# Reading a Binder Interface Through Single Mutations on an AseR Repressor

Target, the HTH-type transcriptional repressor AseR from Thermodesulfobacteriota (possibly one domain of it): MREFLAVMKALSDENRVKILKLLQGRSLCVCEIRVALHIAQPTVSKHMKILERAGLVRHVKDGLWVNYEIADGVSSPYAASLLGSLRHWLSDVPEIEALAKSLSGIDRREICKK

Starting binder, a 91-residue minibinder: SMLVEMMKNVLEIFEKLAEKKADELSPSSRKFFKKLLKDFEEWVKMVERKLDKGNHEFEEEYRRMFLAFIFFFLPSLARLIREYREEKANN

Predicted complex (target, then binder):
Amino acid sequence: MREFLAVMKALSDENRVKILKLLQGRSLCVCEIRVALHIAQPTVSKHMKILERAGLVRHVKDGLWVNYEIADGVSSPYAASLLGSLRHWLSDVPEIEALAKSLSGIDRREICKK
Amino acid sequence: SMLVEMMKNVLEIFEKLAEKKADELSPSSRKFFKKLLKDFEEWVKMVERKLDKGNHEFEEEYRRMFLAFIFFFLPSLARLIREYREEKANN
């Protein structure tokens, strides 16, 4: 039951679903997600924690950057099932895919400057 | 409460559908949906107990989680049936 509830909680917020769609295209850091969704960075960090606890995303270090990516689904049968389905559903939302592509043309160092 | 009644109705529908479609699911998919339905039923009981005690603090979150179940888990049943049919057709 704990794994079940974690996944349902993760998908119960519109912004967390959008984050999964963005990550379907490529790995992103918290700052890039903040800019893409226009929400506060502490809120993005909280979302990533919830998604990671559900087994839907994982973090990977790239030098000084911490990137997030779609998980492989090995931690939970619920995560595995949803990630399998999610690839099909998220590919049907072209507006979010276009947003993800527009971020790939911008240097993350420029996005994340204070 | 209306939320718990809707959750119980969806549970019954899903159980009947999984039973009716059992031969159209792989053994691993049948095991997955049996576990899924058991976990959902336990959650319904937990929500019912909390609401019966007057604890409504998280009721809106439970509604959103229930909608997530419907929107994301029910389509996975259809997908797994389709995939198994395709697998059998290729053999």
């Amino acid at each position: 039951m704990r794994e079940f509830l974690a996944v349902m909680k993760a998908l119960s917020d519109e912004n967390r679903v959008k984050i999964l769609k963005l990550l379907q295209g490529r790995s992103l850091c918290v700052c890039e997600i903040r800019v893409a969704l226009h929400i506060a960075q502490p809120t993005v960090s909280k979302h990533m924690k919830i998604l990671e606890r559900a087994g839907l995303v994982r973090h990977v270090k790239d030098g000084l950057w911490v990137n997030y990516e779609i998980a492989d689904g090995v931690s939970s049968p619920y995560a595995a099932s949803l990630l399998g389905s999610l690839r099909h559903w998220l590919s049907d939302v072209p507006e979010i895919e276009a947003l993800a592509k527009s971020l790939s043309g911008i240097d993350r160092r420029e996005i994340c400057k204070k | 409460s209306m939320l718990v009644e809707m959750m119980k109705n969806v549970l019954e529908i899903f159980e009947k559908l999984a039973e009716k479609k059992a031969d159209e699911l792989s053994p691993s998919s049948r095991k997955f949906f049996k576990k899924l339905l058991k976990d959902f039923e336990e959650w319904v009981k937990m929500v019912e107990r909390k609401l019966d005690k007057g604890n409504h603090e998280f009721e809106e979150e439970y509604r959103r989680m229930f909608l997530a179940f419907i929107f994301f888990f029910l389509p996975s049943l259809a997908r797994l049936i389709r995939e198994y049919r395709e697998e059998k057709a290729n053999n």

The site on the target is mostly helical. Its greasy part includes F4, L5, M8, L11, P77, Y78 and L82, with W89 nearby on a loop. Polar and charged groups sit among these: E3, K9, S12, S81 and S85, plus the exposed backbone at M1. The binder faces this surface with its helices 2 and 3.

Every complex here is a computed model, and every outcome is a prediction drawn from such models, not a laboratory measurement.

Each trial makes one mutation in the running best, which at first is the starting design. A mutation is carried forward only if it gives a better predicted binder.

## Trial 1: S76H

Q: S76 is on the binder's helix 3. What happens when this small, polar serine becomes histidine, which is larger and has an aromatic ring?

A: The mutation is predicted to be harmless, no more, so the running best stays as it is. S76 only grazes the target's S81 and S85, while H76 rests against S81. Elsewhere, the binder's P75 loses its contact with W89, and R79 loses a hydrogen bond to the backbone of S81. The new contact may simply be offset by those losses.

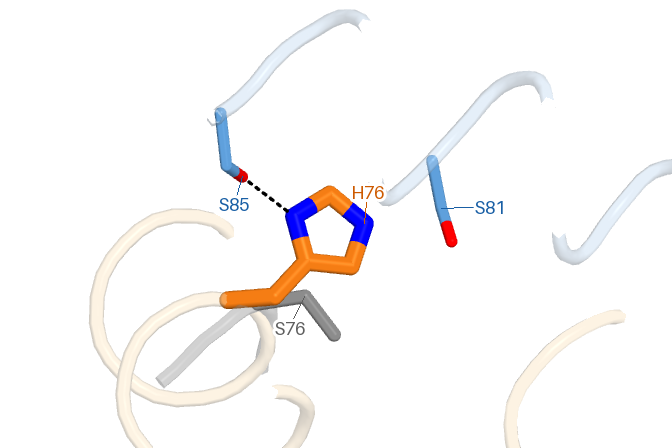
S76H near the target's S81 and S85, with the old side chain in gray, the new one in orange and the target's residues in blue. The close-ups each come from a single predicted structure, whose polar contacts are dashed; the text goes by what most predictions agree on, which may be fewer bonds.

## Trial 2: K35W

Q: On the binder's helix 2, K35 is long, flexible and positively charged. What if it becomes tryptophan, which is bulky, aromatic and uncharged?

A: The modelled interaction gets much weaker, and K35 stays. The lysine has only slight contact with the target's E3 and Y78. With W35 the model settles on no trustworthy arrangement, so there are no new contacts to interpret. One plausible reason is that the mutation puts bulk where a slim side chain was, and removes a positive charge close to the acidic E3.

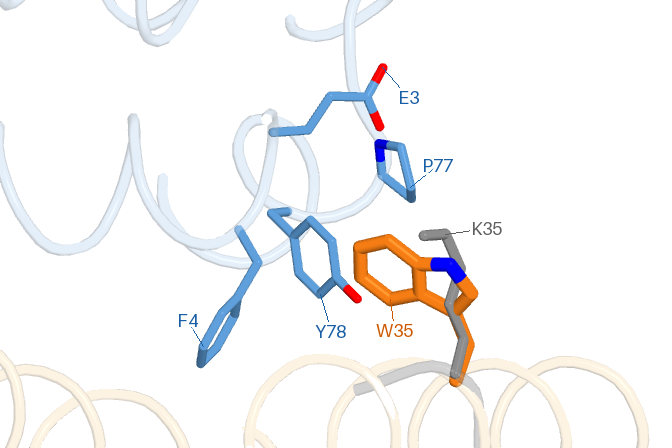
K35W, laid onto the earlier design's pose, near the target's E3, F4, P77 and Y78.

## Trial 3: S76E

Q: Back to position 76 on helix 3, again starting from serine. What does glutamate do here, with its longer side chain and negative charge?

A: It is a better predicted binder, and S76E joins the running best. Where S76 made only glancing contact, E76 hydrogen-bonds to both S81 and S85 of the target and also lies against S81. There are costs: the binder's P75 loses W89, and R79 loses its hydrogen bonds to S85 and to the backbone of S81. The likely benefit is that a carboxylate can pair with serine hydroxyls. The histidine tried earlier touched S81 but formed no such bonds.

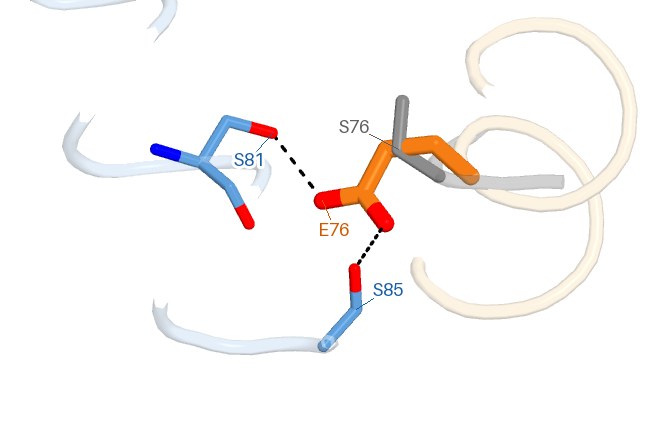
S76E near the target's S81 and S85.

## Trial 4: F40M

Q: F40 is on the binder's helix 2. Can methionine, still greasy but flexible and without a ring, take the place of phenylalanine?

A: Predicted affinity is lower, so F40 is kept. Both side chains touch the target's F4, so the direct contact looks unchanged on paper. Around it, the binder's F72 trades L11 and V17 for L82 and S85, F73 loses Y78, and R79 gains a hydrogen bond to S85. Losing the aromatic ring beside F4 may be what hurts, though the contacts alone do not prove it.

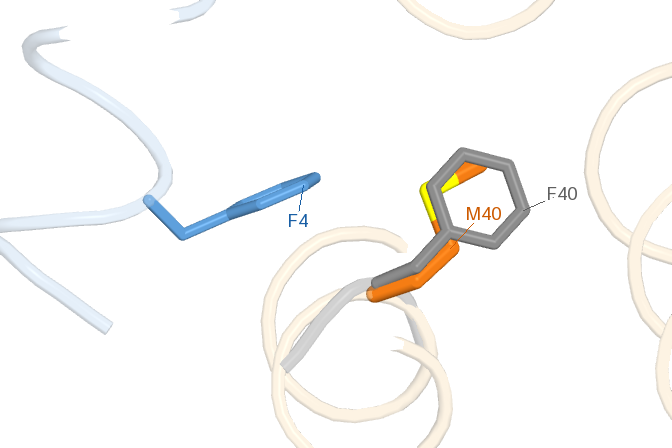
F40M near the target's F4.

## Trial 5: F69Y

Q: F69 is on the binder's helix 3. Tyrosine keeps the ring and adds one hydroxyl. Does that small change matter?

A: It does: the mutation is predicted to be harmful, and the running best is unchanged. Y69 still reaches the same two target residues as F69, F4 and M8. The only other recorded change is that R79 no longer lies against S85. A reasonable inference is that the added polar group is poorly suited to such greasy neighbors.

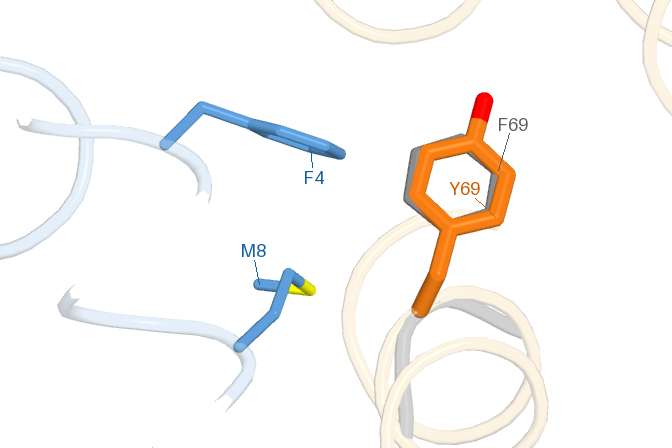
F69Y near the target's F4 and M8.

## Trial 6: F71V

Q: F71 is also on helix 3 of the binder. What if this large aromatic side chain shrinks to valine?

A: The change is predicted to be neutral, and F71 remains. The phenylalanine has no more than a fleeting contact with the target's L90, and V71 has no lasting contact at all. With so little to lose, a small effect is unsurprising.

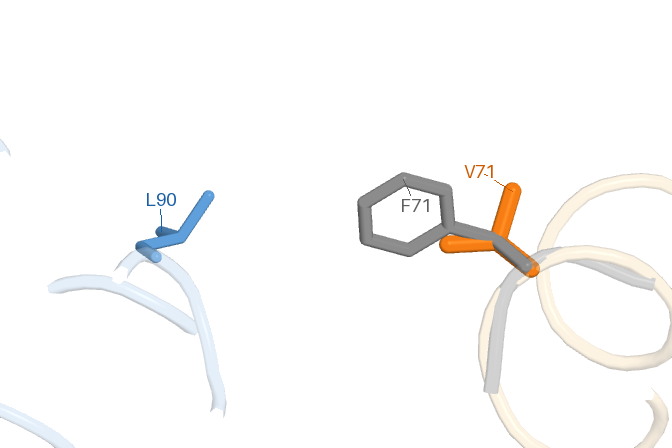
F71V near the target's L90.

## Trial 7: D39T

Q: D39, on the binder's helix 2, carries a negative charge. Threonine is similar in size and still polar, but neutral. Is that close enough?

A: No: this is a far poorer predicted binder, and D39 stays. The aspartate hydrogen-bonds to the backbone of the target's M1 and to Y78, and it also touches M1 and F4. With T39 the model gives no dependable placement, so what replaces those contacts is unknown. The loss of the charged carboxylate, which served two hydrogen bonds, is the likeliest cause.

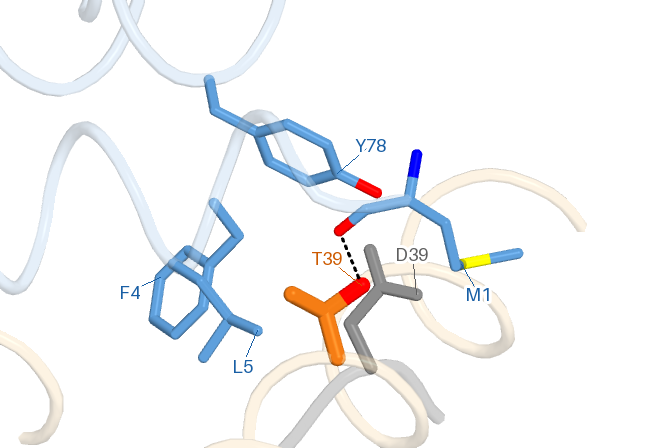
D39T near the target's M1, F4, L5 and Y78.

## Trial 8: E61R

Q: E61 is on the binder's helix 3. What follows when its negative charge is swapped for the positive charge of arginine?

A: The mutation is predicted to weaken binding, so E61 is retained. The glutamate lies near the target's K9, though its contact is slight. R61 brings a second positive charge close to that lysine, and repulsion between like charges is a simple explanation.

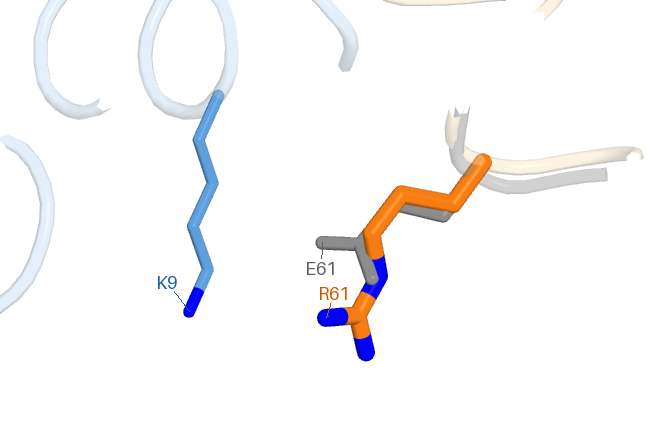
E61R near the target's K9.

## Trial 9: P75M

Q: P75 is on helix 3 of the binder, beside the E76 already carried forward. What does methionine, longer and more flexible than proline, do there?

A: The mutation is predicted to be helpful, and P75M joins S76E in the running best. In that background P75 has no stable contact with the target, whereas M75 lies against W89. Nearby contacts shift too: the binder's D39 now touches Y78, F72 gains M8 and Y78 but loses V17, and F73 loses M8 and Y78. The probable gain is a greasy side chain long enough to cover part of the tryptophan.

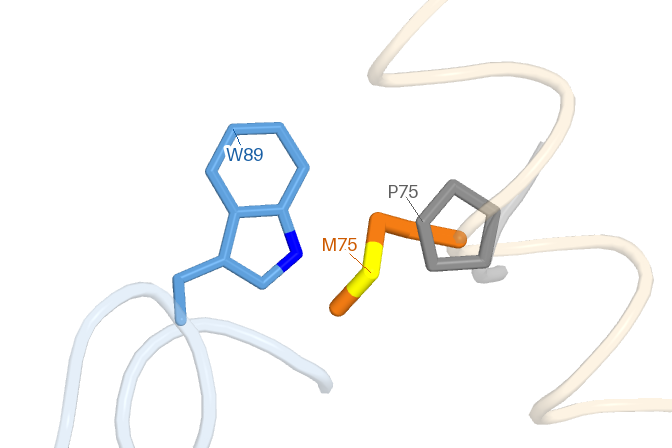
P75M near the target's W89.

## Trial 10: K53A

Q: K53 is on the binder's helix 2. What happens when its long, charged side chain is cut back to alanine?

A: Predicted affinity is essentially unchanged, and K53 stays. Neither lysine nor alanine has a lasting contact with the target here, and no other contact changes. The position appears to lie outside the interface.

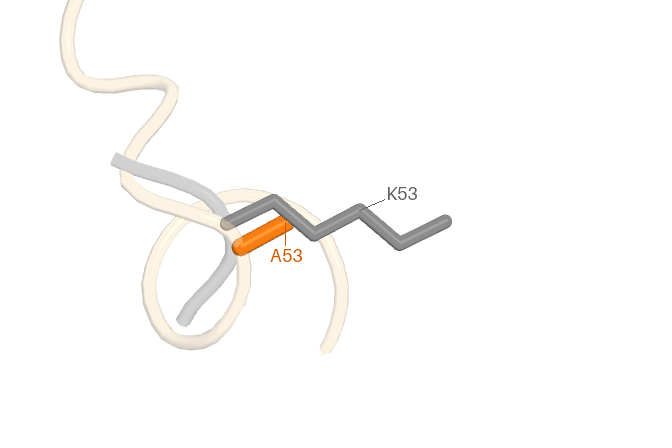
K53A, with no target residue close enough to be drawn.

## Trial 11: F69N

Q: Position 69 on helix 3 returns, still phenylalanine in the running best. What if it becomes asparagine, which is smaller, polar and has no ring?

A: The modelled interaction becomes much weaker, and F69 is kept. N69 is still recorded against the target's F4 and M8, as F69 was. Elsewhere, the binder's K35 exchanges a hydrogen bond to Y78 for plain contact with it, and W43 gains M1. A polar amide probably makes a poor substitute for a greasy ring, in line with the smaller setback from tyrosine.

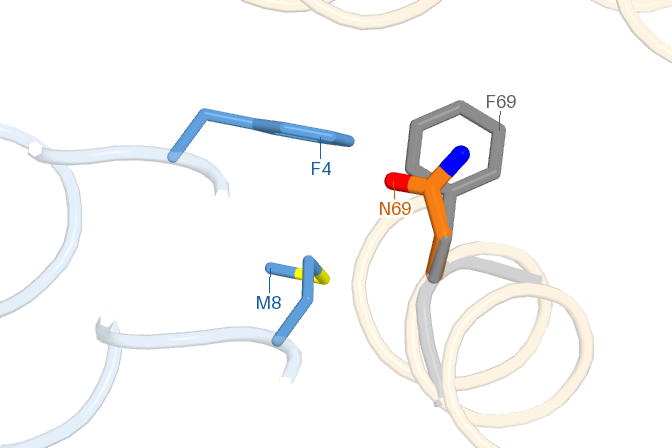
F69N near the target's F4 and M8.

## Trial 12: F71M

Q: At position 71 on helix 3, phenylalanine is tested once more. How does methionine, greasy but ringless, compare?

A: It is predicted to be harmless but brings no gain, so F71 stays. In the current running best F71 touches the target's W89, and M71 does the same. The one recorded loss is the binder's F72 coming away from L11. Keeping a greasy contact with W89 may be enough here.

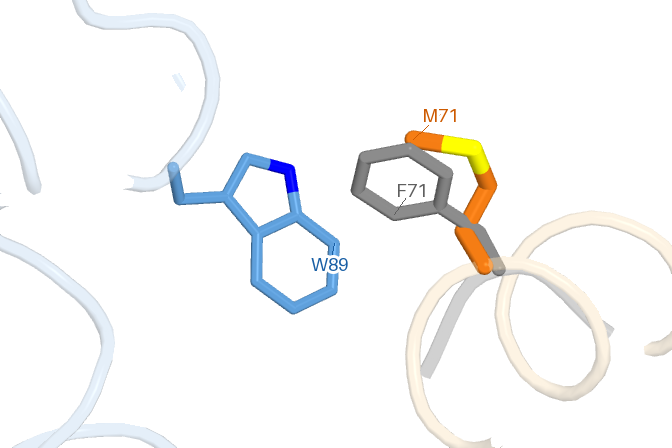
F71M near the target's W89.

## Trial 13: N55D

Q: N55 is in a loop of the binder. Aspartate has nearly the same shape but adds a negative charge. Does the charge register?

A: Barely, if at all: the two versions are predicted to bind about equally well, and N55 remains. Neither side chain has a stable contact with the target. The binder's A68 picks up a contact with S12, but that brings no predicted advantage.

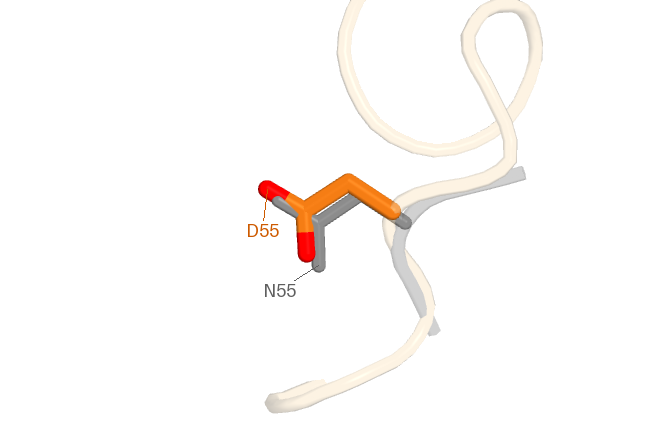
N55D, with no target residue close enough to be drawn.

## Trial 14: F40M

Q: This mutation on helix 2 was tried before P75M was in place. How does methionine at position 40 fare in the updated running best?

A: Predicted affinity is far lower, and F40 stays. As before, both side chains touch the target's F4. This time the surrounding losses are different: F32 leaves P77, K35 loses its hydrogen bond to Y78, and D39 loses its bond to the backbone of M1, while E42 gains contact with M1. Again, the missing ring beside F4 is a reasonable suspect, and the loss of polar contacts may add to the damage.

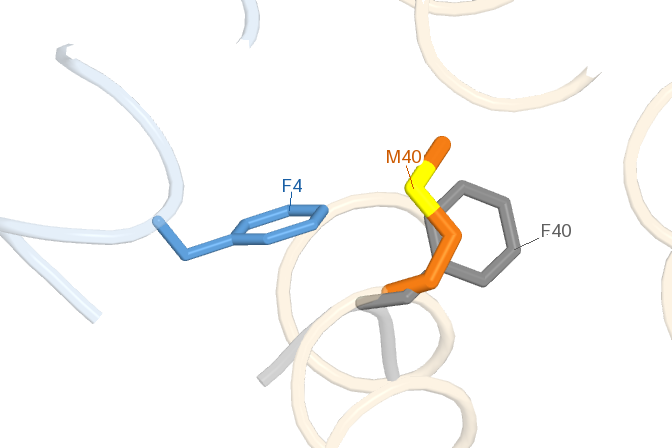
F40M, in the updated running best, near the target's F4.

## Trial 15: W43F

Q: W43 is on the binder's helix 2. Phenylalanine is also aromatic, but smaller. Is the full size of tryptophan needed?

A: Apparently not: the mutation is predicted to make little difference, and W43 stays. F43 keeps the contacts W43 had with the target's F4 and L5. The binder's E42 gains M1, while K35 loses its hydrogen bond to Y78, F69 loses M8 and F72 loses L11. A smaller aromatic ring seems able to do the direct job.

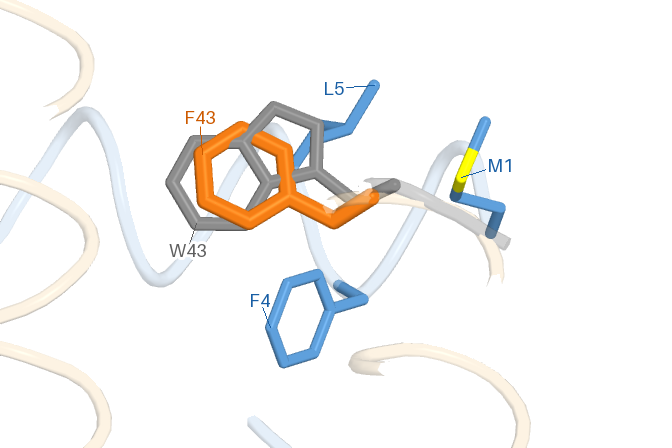
W43F near the target's M1, F4 and L5.

## Trial 16: L36Y

Q: L36 is on the binder's helix 2. What happens when this compact, greasy leucine becomes tyrosine, which is larger and ends in a hydroxyl?

A: The result is a much poorer predicted binder, so L36 is kept. The leucine touches the target's F4 and Y78, and its backbone hydrogen-bonds to Y78. Y36 touches F4, Y78 and also M8, but that backbone bond is gone. K35 loses its hydrogen bond to Y78, D39 its contact with Y78, and F69 its contact with M8. The extra bulk probably disturbs a close fit, so one more contact does not mean a better interface.

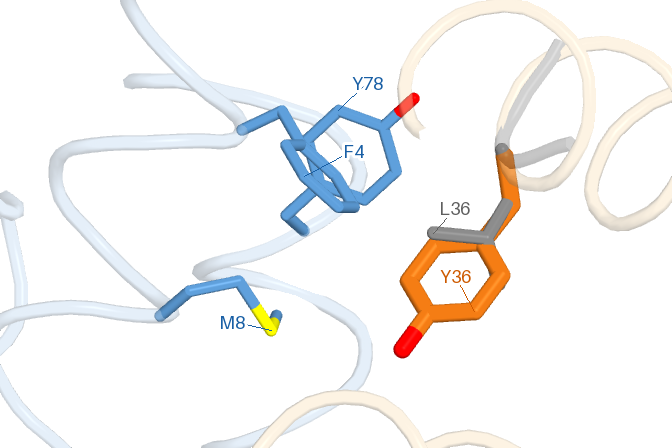
L36Y near the target's F4, M8 and Y78.

## Trial 17: M6Q

Q: M6 is on the binder's helix 1. What if this greasy side chain becomes glutamine, similar in length but polar?

A: Binding is predicted to stay about the same, and M6 remains. Neither residue has a lasting contact with the target, and no contact changes elsewhere, so the interface offers no reason for a shift.

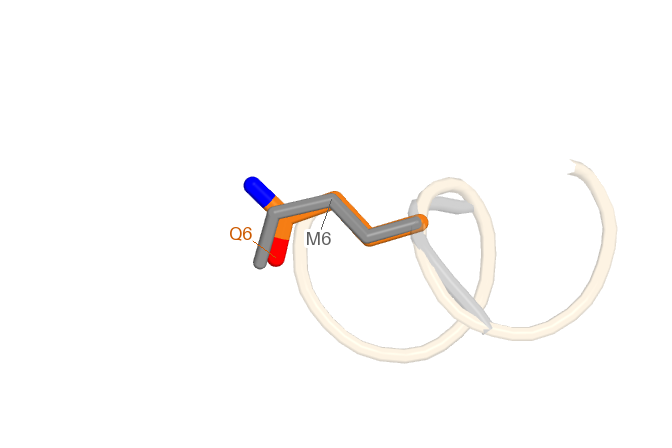
M6Q, with no target residue close enough to be drawn.

## The Final Design

The overall best is the starting design with S76E and P75M, and it is a better predicted binder than the start: SMLVEMMKNVLEIFEKLAEKKADELSPSSRKFFKKLLKDFEEWVKMVERKLDKGNHEFEEEYRRMFLAFIFFFLMELARLIREYREEKANN

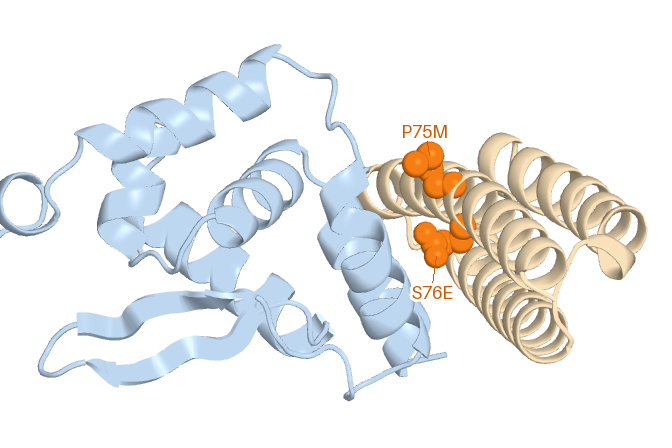
The whole final complex, with the target in pale blue, the binder in pale orange and the side chains that differ from the start as orange spheres.

## What This Target Wants from a Binder

The predictions favor a greasy core flanked by well-placed charges. On helix 2, they favor phenylalanine at position 40 and leucine at 36, both against the target's F4. Position 43 needs a greasy aromatic, and either tryptophan or phenylalanine serves. On helix 3, position 69 favors phenylalanine against F4 and M8, and even one added hydroxyl is predicted to cost affinity.

Among the polar positions, D39 looks valuable for its hydrogen bonds to Y78 and the M1 backbone. E76 suits the serines S81 and S85, and E61 suits the basic K9, with which it forms a salt bridge in the final model. K35 is best left alone, though only tryptophan was tried there and its model was unclear.

Near W89, methionine at 75 is favored over proline, while position 71 is tolerant. F32, M65, A68 and F72 also touch the target in the final model, but were never mutated, so their importance is untested.

What to avoid is a positive charge facing K9, polar groups at position 69, and extra bulk at 36. Positions 6, 53 and 55 lie away from the target, and the changes tried there neither helped nor hurt. Finally, contact lists have limits: several mutations kept their direct contacts and were still predicted to bind less well.